# Side-chain replacements in a nanobody against holo-[acyl-carrier-protein] synthase

This site on holo-[acyl-carrier-protein] synthase from Synergistales poses a mixed chemical problem. Its strands expose backbone groups that need hydrogen-bond partners, while a neighbouring helix presents hydrophobic side chains among charged ones.

Target sequence: MIKGTGVDLCSIPRMKLHIRSEKFLKRVFSEEEISFALSKACPEQHFAGYYAAREALAKALTLGLWDMGLKNAWVVHGKMGEPQFSFNDILIKILAERGISKAWLSISHERDMAIAFVILEA

Starting nanobody: EVQLVESGGGLVQPGGSLRLSCAASGFTLRNVYGIGWVRRAPGKGEELVAYIIISSGITWYADSVKGRFTISADISKNTAYLQMNSLRVEDTAVYYCARGEGWENGGISIDYWGQGTLVTVSS

Predicted complex (target, then binder):
Amino acid sequence: MIKGTGVDLCSIPRMKLHIRSEKFLKRVFSEEEISFALSKACPEQHFAGYYAAREALAKALTLGLWDMGLKNAWVVHGKMGEPQFSFNDILIKILAERGISKAWLSISHERDMAIAFVILEA
Amino acid sequence: EVQLVESGGGLVQPGGSLRLSCAASGFTLRNVYGIGWVRRAPGKGEELVAYIIISSGITWYADSVKGRFTISADISKNTAYLQMNSLRVEDTAVYYCARGEGWENGGISIDYWGQGTLVTVSS
């Protein structure tokens, strides 16, 4: 059973400006996300995707991003490079209370925009 | 060798109760991320019905059993339990104890299953 869906678009050029701040990077993204994105030719593209993923997840939960917590969910990459969520216990508790057993994630981008789509499943 | 041995299944009338046990051997429950119960009814796929994270005590229940089933673990006995109350005919299934690796790849992950115990709810 689908418990929620969310979609979000994030500007890559705007993210490029924000990530100039080391304080912003550390406040928003996990060390895994930072290390992965900075190893790539276009880090701002990856960071925009990671931010969109957080926003899409919050929308699917019908929570504000602040209430969900920016650091409680982050993106990891599987063997094929596919993006997947990882969570800390704070977010796992929220998911469990709502009867959610799986959060599906897809991320795509086109030149100036990244998009993330989330499905929450029971 | 790693084993999960379920017991406590049987025939019960609607509205009745059963308590399933899952004895773990070859590993300790203290060292696993979580343990849960999966059921398979005739003509249906597998359904995770309950899960507990050992370190935190966080529990998850399927909507179909929420409020009726309670999962617990006794670390000292290396045993997990499923208390099933207010049983319904649709709860008829083989119930498997399941060991979890974590909330990885966005969800609850199961890495090992027992052989199962049959629960039949019928008048």
């Amino acid at each position: 059973m689908i418990k929620g869906t969310g979609v979000d678009l994030c500007s890559i050029p705007r993210m490029k400006l924000h990530i100039r701040s080391e304080k912003f990077l550390k406040r928003v993204f996990s060390e895994e996300e930072i290390s992965f994105a900075l190893s790539k030719a276009c880090p701002e593209q990856h960071f925009a995707g990671y931010y969109a993923a957080r926003e899409a997840l919050a929308k699917a939960l019908t929570l504000g991003l602040w209430d969900m917590g920016l650091k409680n969910a982050w993106v990891v990459h599987g063997k094929m490079g596919e993006p997947q969520f990882s969570f800390n216990d704070i977010l796992i508790k929220i998911l469990a209370e709502r009867g959610i057993s799986k959060a599906w994630l897809s991320i795509s981008h086109e030149r100036d925009m990244a998009i993330a789509f989330v499905i929450l499943e029971a | 060798e790693v084993q999960l041995v379920e017991s406590g299944g049987g025939l019960v009338q609607p509205g009745g109760s059963l308590r399933l046990s899952c004895a773990a051997s070859g590993f300790t429950l203290r060292n696993v991320y979580g343990i849960g119960w999966v059921r398979r009814a005739p003509g249906k796929g597998e359904e995770l019905v309950a899960y507990i994270i050992i370190s935190s005590g966080i529990t998850w229940y399927a909507d179909s059993v929420k409020g009726r089933f309670t999962i617990s673990a006794d670390i000292s006995k290396n045993t997990a339990y499923l208390q099933m109350n207010s049983l319904r005919v649709e709860d008829t299934a083989v119930y498997y104890c399941a060991r979890g690796e974590g909330w990885e790849n966005g969800g609850i992950s199961i890495d090992y299953w027992g052989q199962g115990t049959l629960v039949t709810v019928s008048s």

All structures and binding outcomes here are computed predictions, not measurements. Numbering is sequential along each chain and follows no antibody scheme.

Initially, the binder's CDR2 lies against the target's helix and adjoining loop, and CDR3 hydrogen-bonds to the strands. Each step modifies the running best, and its replacements are carried forward only where stated.

## Step 1. G100L and E104Q

Binder Gly100 and Glu104, both in CDR3, make no steady contact with the target. The G100L/E104Q variant looks, in prediction, like a worse binder than the running best. It cannot be placed reliably on the target. Losing glycine may disturb the loop's shape, but the effects of the two replacements are not separated.

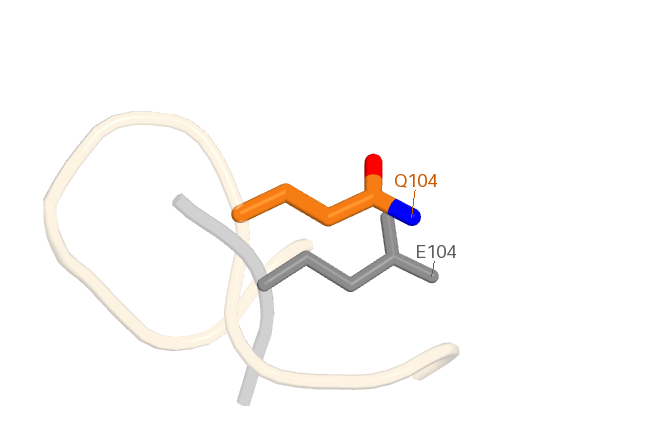
E104Q is shown with the old side chain gray and the new one orange; target residues, blue in close-ups, are too distant to appear here. Throughout, dashed lines are the polar contacts of just the one model drawn; only those that persist from model to model count as bonds in the text.

## Step 2. G107L and I108L

In CDR3, Gly107 grazes target Ser101 and Lys102, while Ile108 rests against target Ser101 and pairs with its backbone. Carrying G107L and I108L, the modelled complex appears far less stable than the running best. No dependable binding geometry emerges. Added bulk or altered branching may disrupt the backbone pairing.

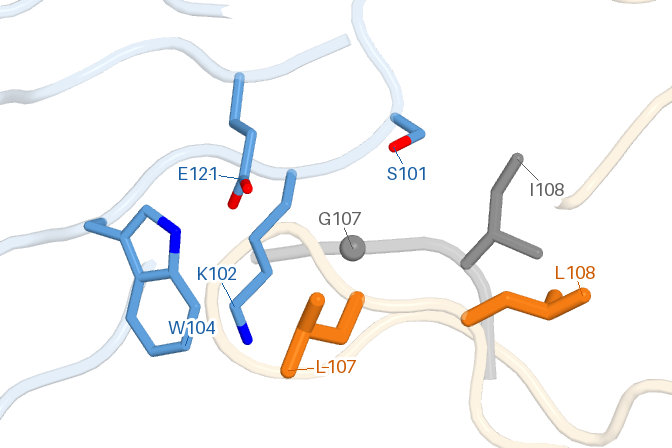
G107L and I108L are overlaid on the earlier pose beside target Ser101, Lys102, Trp104 and Glu121.

## Step 3. W103F and I108N

Binder Trp103 in CDR3 sits against target Phe87, Ile92, Leu95 and Ser101, and binder Ile108 also meets that serine. Together, W103F and I108N are a large predicted loss for binding. The variant's position is uncertain. Both replacements remove nonpolar surface, so either could be responsible.

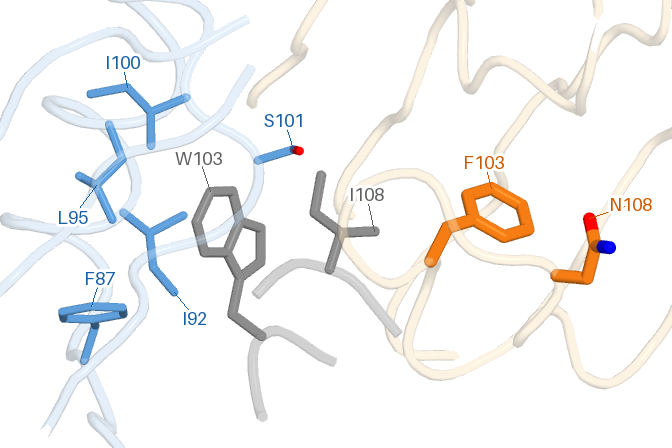
W103F and I108N are overlaid on the earlier pose with target Phe87, Ile92, Leu95, Ile100 and Ser101.

## Step 4. G106Q

Gly106 in CDR3 forms backbone hydrogen bonds with target Phe85 and Ala103. The G106Q variant is predicted to bind worse than the running best. Glutamine lies against target Gln84 and Trp104, but the glycine's bonds disappear, as does a backbone hydrogen bond from binder Asn105 to target Lys102. The new packing apparently fails to compensate.

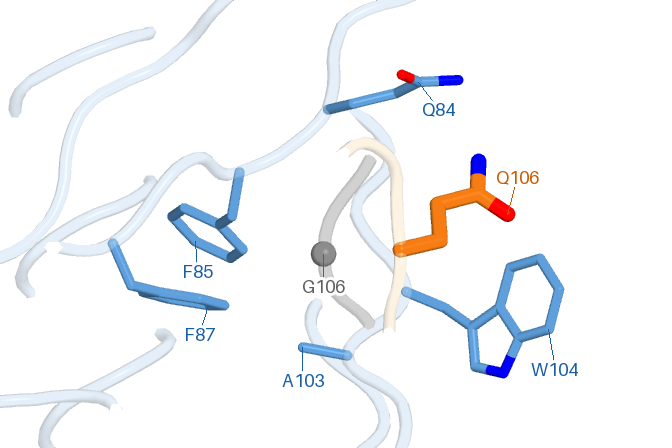
G106Q is shown with target Gln84, Phe85, Phe87, Ala103 and Trp104.

## Step 5. N105Y and I108H

Asn105 in CDR3 touches target Gln84 and bonds through its backbone to target Lys102, while binder Ile108 pairs with target Ser101. With N105Y and I108H, the computed complex appears much less stable than the running best. Its new contacts cannot be assigned with confidence. The rings may fit poorly where the backbones approach closely.

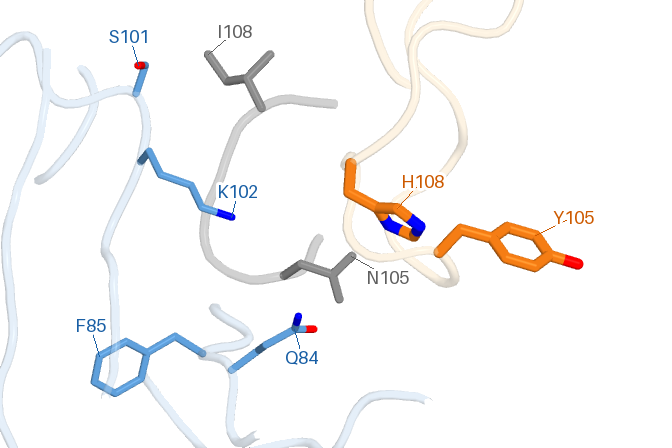
N105Y and I108H are overlaid on the earlier pose near target Gln84, Phe85, Ser101 and Lys102.

## Step 6. I52L

Ile52 in CDR2 has no persistent target contact. I52L is a predicted gain for binding and is carried forward. Leucine also stays clear of the target, so contacts do not explain the result. Better packing within the nanobody is one possibility.

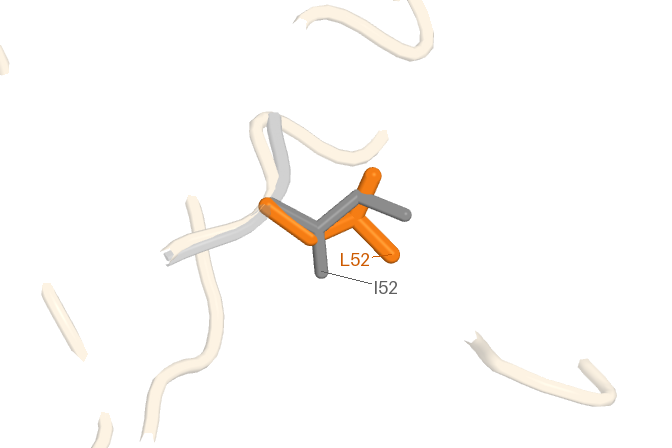
I52L is shown, with no target residue near enough to draw.

## Step 7. G106Q

G106Q is now made alongside Leu52, again replacing the binder glycine that pairs with target Phe85 and Ala103. The modelled variant looks like a worse binder than the running best. Glutamine meets target Gln84 and Trp104 and this time keeps the Ala103 bond. The bond to target Phe85 and that from binder Asn105 to target Lys102 are still lost, suggesting that partial backbone pairing is insufficient.

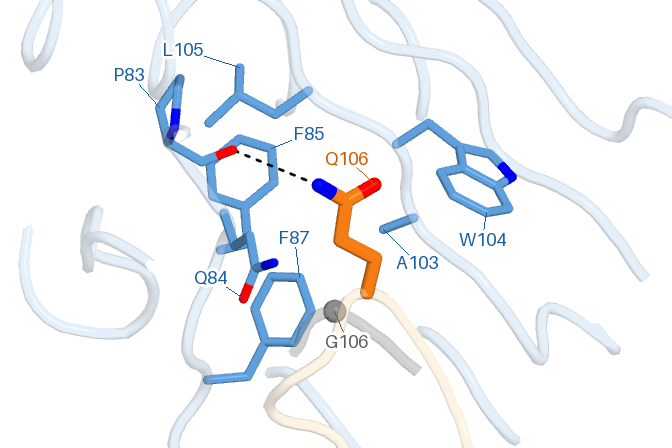
G106Q is shown among target residues including Gln84, Phe85, Ala103 and Trp104.

## Step 8. N31S and T59I

Asn31 in CDR1 makes no lasting target contact, and Thr59 in CDR2 only brushes target Ala96. Carrying N31S and T59I, the predicted complex appears more stable than the running best, and both are kept. Ser31 remains off the interface, and Ile59 touches target Ala96 just as lightly. The contacts reveal neither the cause nor which replacement matters.

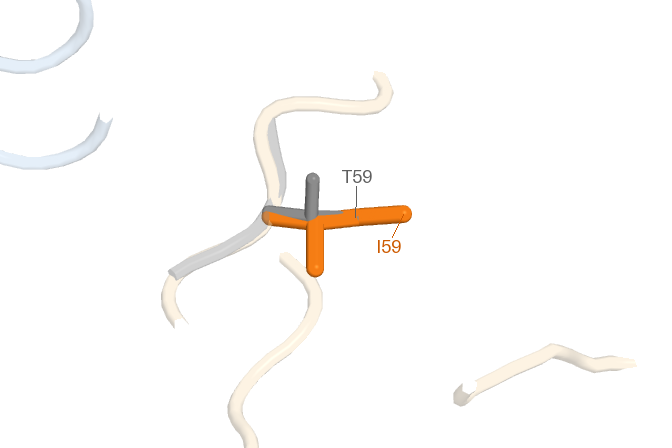
T59I is shown, with no target residue within drawing range.

## Step 9. G106Q

In the updated binder, Gly106 still bonds to the backbone of target Phe85 and Ala103. G106Q is a computed loss for binding. As in step 7, glutamine contacts target Gln84 and Trp104 and retains the Ala103 bond, while the loop's bonds to target Phe85 and Lys102 vanish. The recurrence across backgrounds suggests that glycine permits a backbone fit that glutamine cannot match.

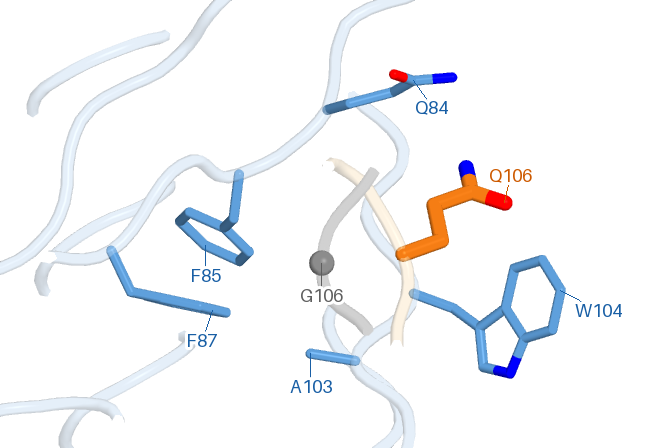
G106Q appears beside target Gln84, Phe85, Phe87, Ala103 and Trp104.

## Step 10. I58M

Ile58 in CDR2 now nestles against Asp89, Ile92 and Lys93 of the target helix. The I58M variant is expected to bind far worse than the running best. It adopts no well-defined position on the target. Methionine is also hydrophobic, so isoleucine's branched, less flexible shape probably matters.

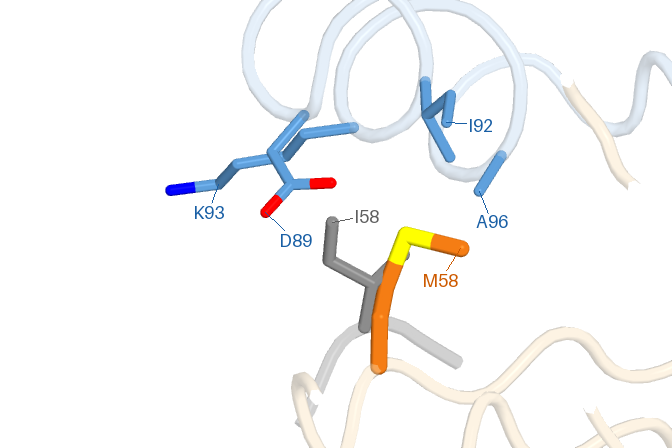
I58M is shown with target Asp89, Ile92, Lys93 and Ala96.

## Step 11. Y33G and E104Q

Tyr33 in CDR1 makes glancing contact with target Ile92, as Glu104 in CDR3 now does with target Lys102. With Y33G and E104Q, the modelled complex appears more stable than the running best, and both are retained.

Neither new residue contacts the target steadily. However, binder Trp103 gains packing against target Ile100, and binder Asn105 reaches target Val76 while losing its bond to target Lys102. Removing the ring or the charge may let CDR3 settle differently, though neither replacement can be credited alone.

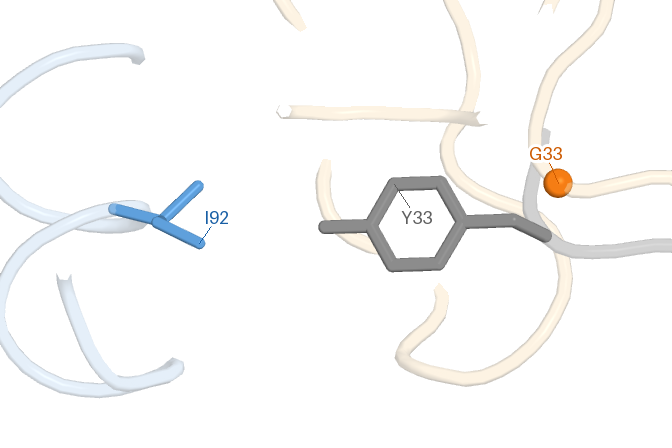
Y33G is shown beside target Ile92.

## Step 12. I58Y and N105W

Binder Ile58 contacts target Asp89, Ile92 and Lys93, and binder Asn105 lies against target Val76 and Gln84. Combined, I58Y and N105W are a large predicted loss for binding. No trustworthy arrangement of the complex results. Either aromatic side chain may exceed the available space.

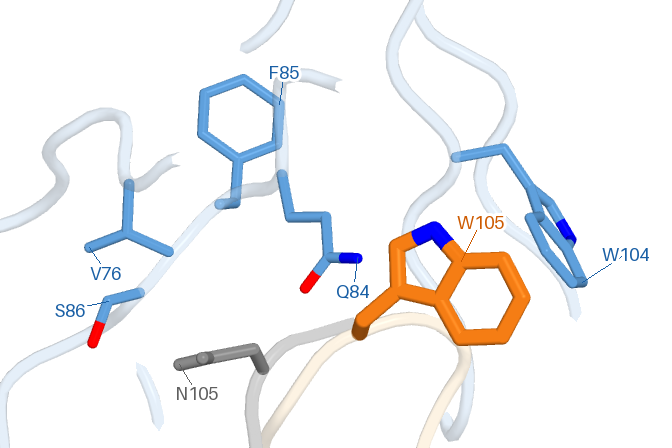
N105W is shown with target Val76, Gln84, Phe85, Ser86 and Trp104.

## Step 13. L52I and I58M

In CDR2, Leu52 lacks steady target contacts, whereas Ile58 meets target Asp89, Ile92 and Lys93. The L52I/I58M variant looks, in prediction, like a far worse binder than the running best. Ile52 stays off the target and Met58 touches the same helix residues, so the contacts offer no explanation. Steps 6 and 10 suggest that both replacements contribute.

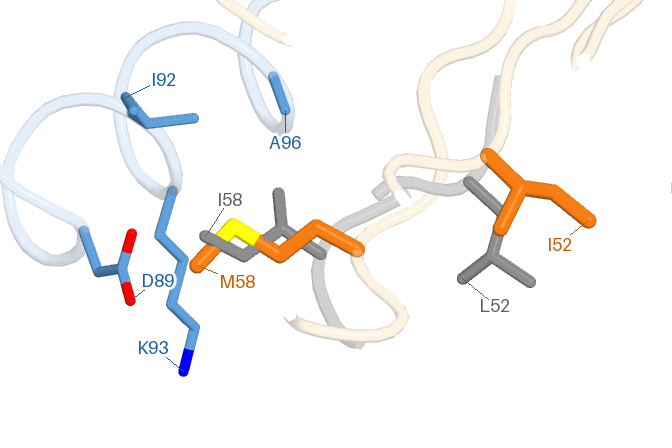
L52I and I58M are shown with target Asp89, Ile92, Lys93 and Ala96.

## Step 14. I58V

I58V shortens the binder side chain that spans target Asp89, Ile92 and Lys93. Carrying it, the computed complex appears less stable than the running best. Valine retains only the Lys93 contact. Its preserved branching may explain why it costs less than methionine, but it seems too short to cover the helix surface.

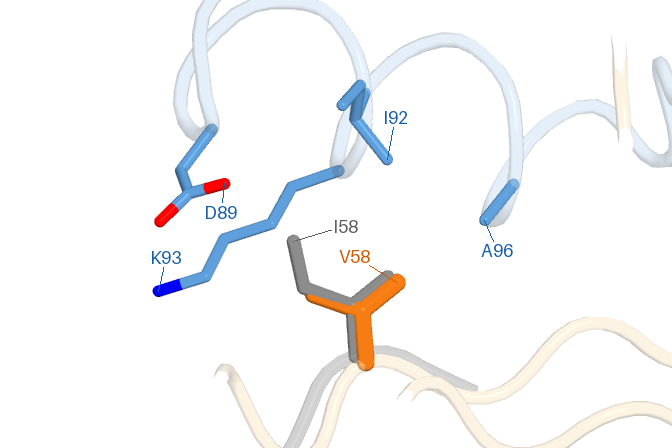
I58V is shown against target Asp89, Ile92, Lys93 and Ala96.

## Step 15. W103N

Binder Trp103 covers target Phe87, Ile92, Leu95, Ile100 and Ser101. W103N is a large computed loss for binding. The nanobody can no longer be positioned with confidence. A small polar amide presumably cannot substitute for the broad indole ring on this mostly hydrophobic patch.

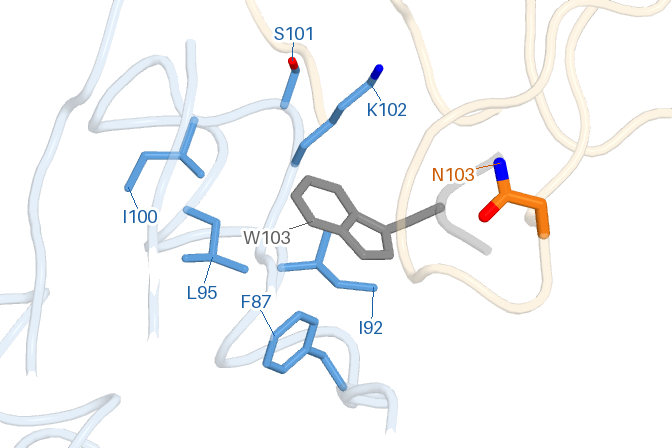
W103N is overlaid on the earlier pose with target Phe87, Ile92, Leu95, Ile100, Ser101 and Lys102.

## Step 16. E101K

Glu101 in CDR3 has no regular partner on the target. The E101K variant is predicted to bind neither better nor worse than the running best, and is not kept. Lysine finds no partner either, which probably explains why the charge reversal is tolerated.

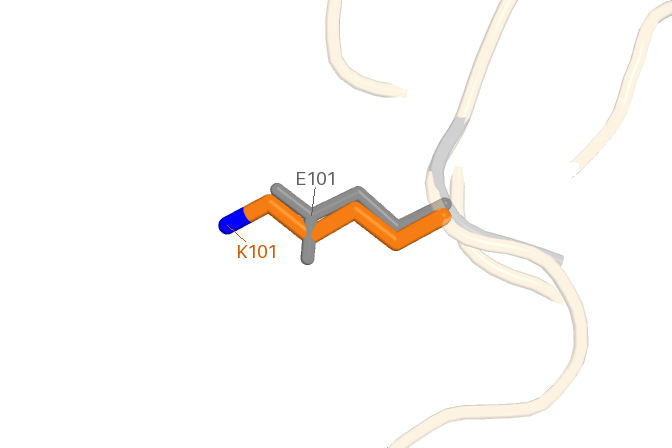
E101K is shown, with no target residue close enough to include.

## Step 17. I53T and S56P

In CDR2, Ile53 skims target Ile92 and Ser56 lightly touches target Asp89. With I53T and S56P, the modelled complex appears about as stable as the running best, which stays unchanged. Pro56 presses against target Asp89, while Thr53 has no steady contact. Binder Asn105 regains its bond to target Lys102, but CDR3 loses its packing against target Val76 and Ile100. These changes may offset one another.

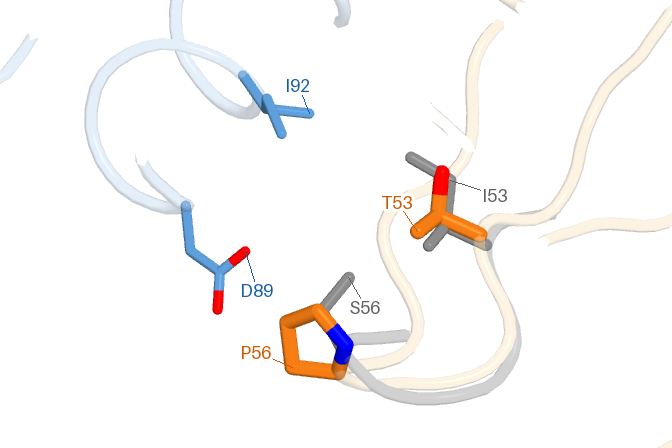
I53T and S56P are shown with target Asp89 and Ile92.

## Step 18. G100V and Q104E

Neither Gly100 nor Gln104 in CDR3 contacts the target consistently. Together, G100V and Q104E are a large predicted loss for binding. The variant's placement is unresolved. As in step 1, replacing glycine may distort the loop, although the restored negative charge could also contribute.

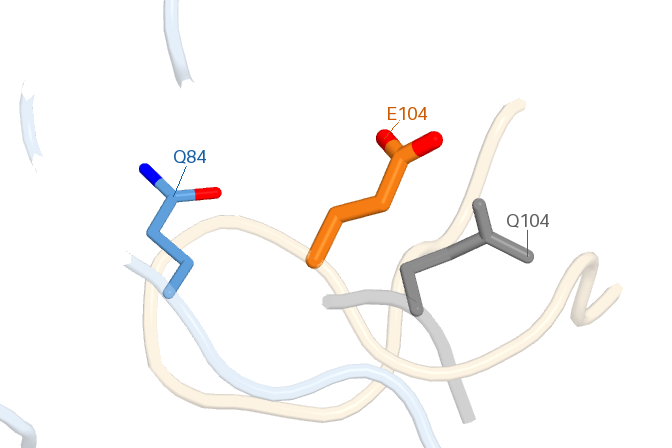
Q104E is shown near target Gln84.

## The resulting design

The overall best is the design from step 11, carrying N31S, Y33G, I52L, T59I and E104Q. It is predicted to bind far better than the starting nanobody, with a confidently modelled interface.

Final sequence: EVQLVESGGGLVQPGGSLRLSCAASGFTLRSVGGIGWVRRAPGKGEELVAYLIISSGIIWYADSVKGRFTISADISKNTAYLQMNSLRVEDTAVYYCARGEGWQNGGISIDYWGQGTLVTVSS

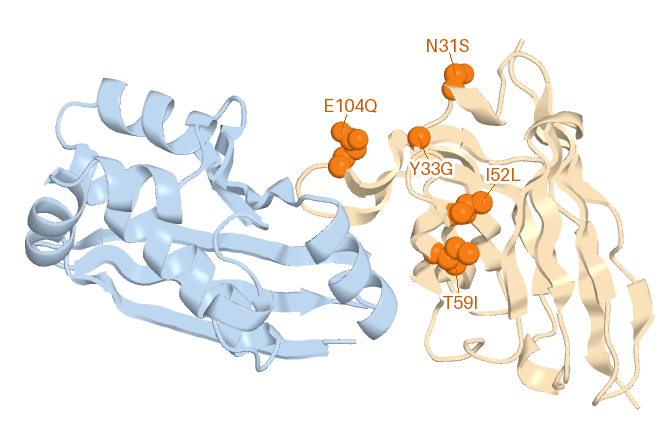
The whole final complex is shown with the target pale blue, the binder pale orange and side chains that differ from the start as orange spheres.

## What this target wants from a binder

The predictions favor tryptophan at binder position 103, covering target Phe87, Ile92, Leu95 and Ile100, and isoleucine at binder position 58, against the helix. Along the strands, they favor binder Gly106 pairing with target Phe85 and Ala103. They also support keeping the binder's compact Asn105 and branched Ile108, although these are replaced only in combination with other residues.

Binder Trp60 lies on target Ala96 and Gly99 through Ser101, hydrogen-bonding to the loop backbone. In the framework, Asp63 forms a salt bridge with target Lys3, and Lys66 bonds to the backbone of target Glu97. These binder positions remain untested.

The predicted gains all come from residues with little or no direct target contact. The predictions therefore favor adjusting the binder's periphery while avoiding a small polar residue at 103, a shorter or unbranched one at 58, glutamine at 106 and, less certainly, added bulk at Gly100, Asn105 or Gly107.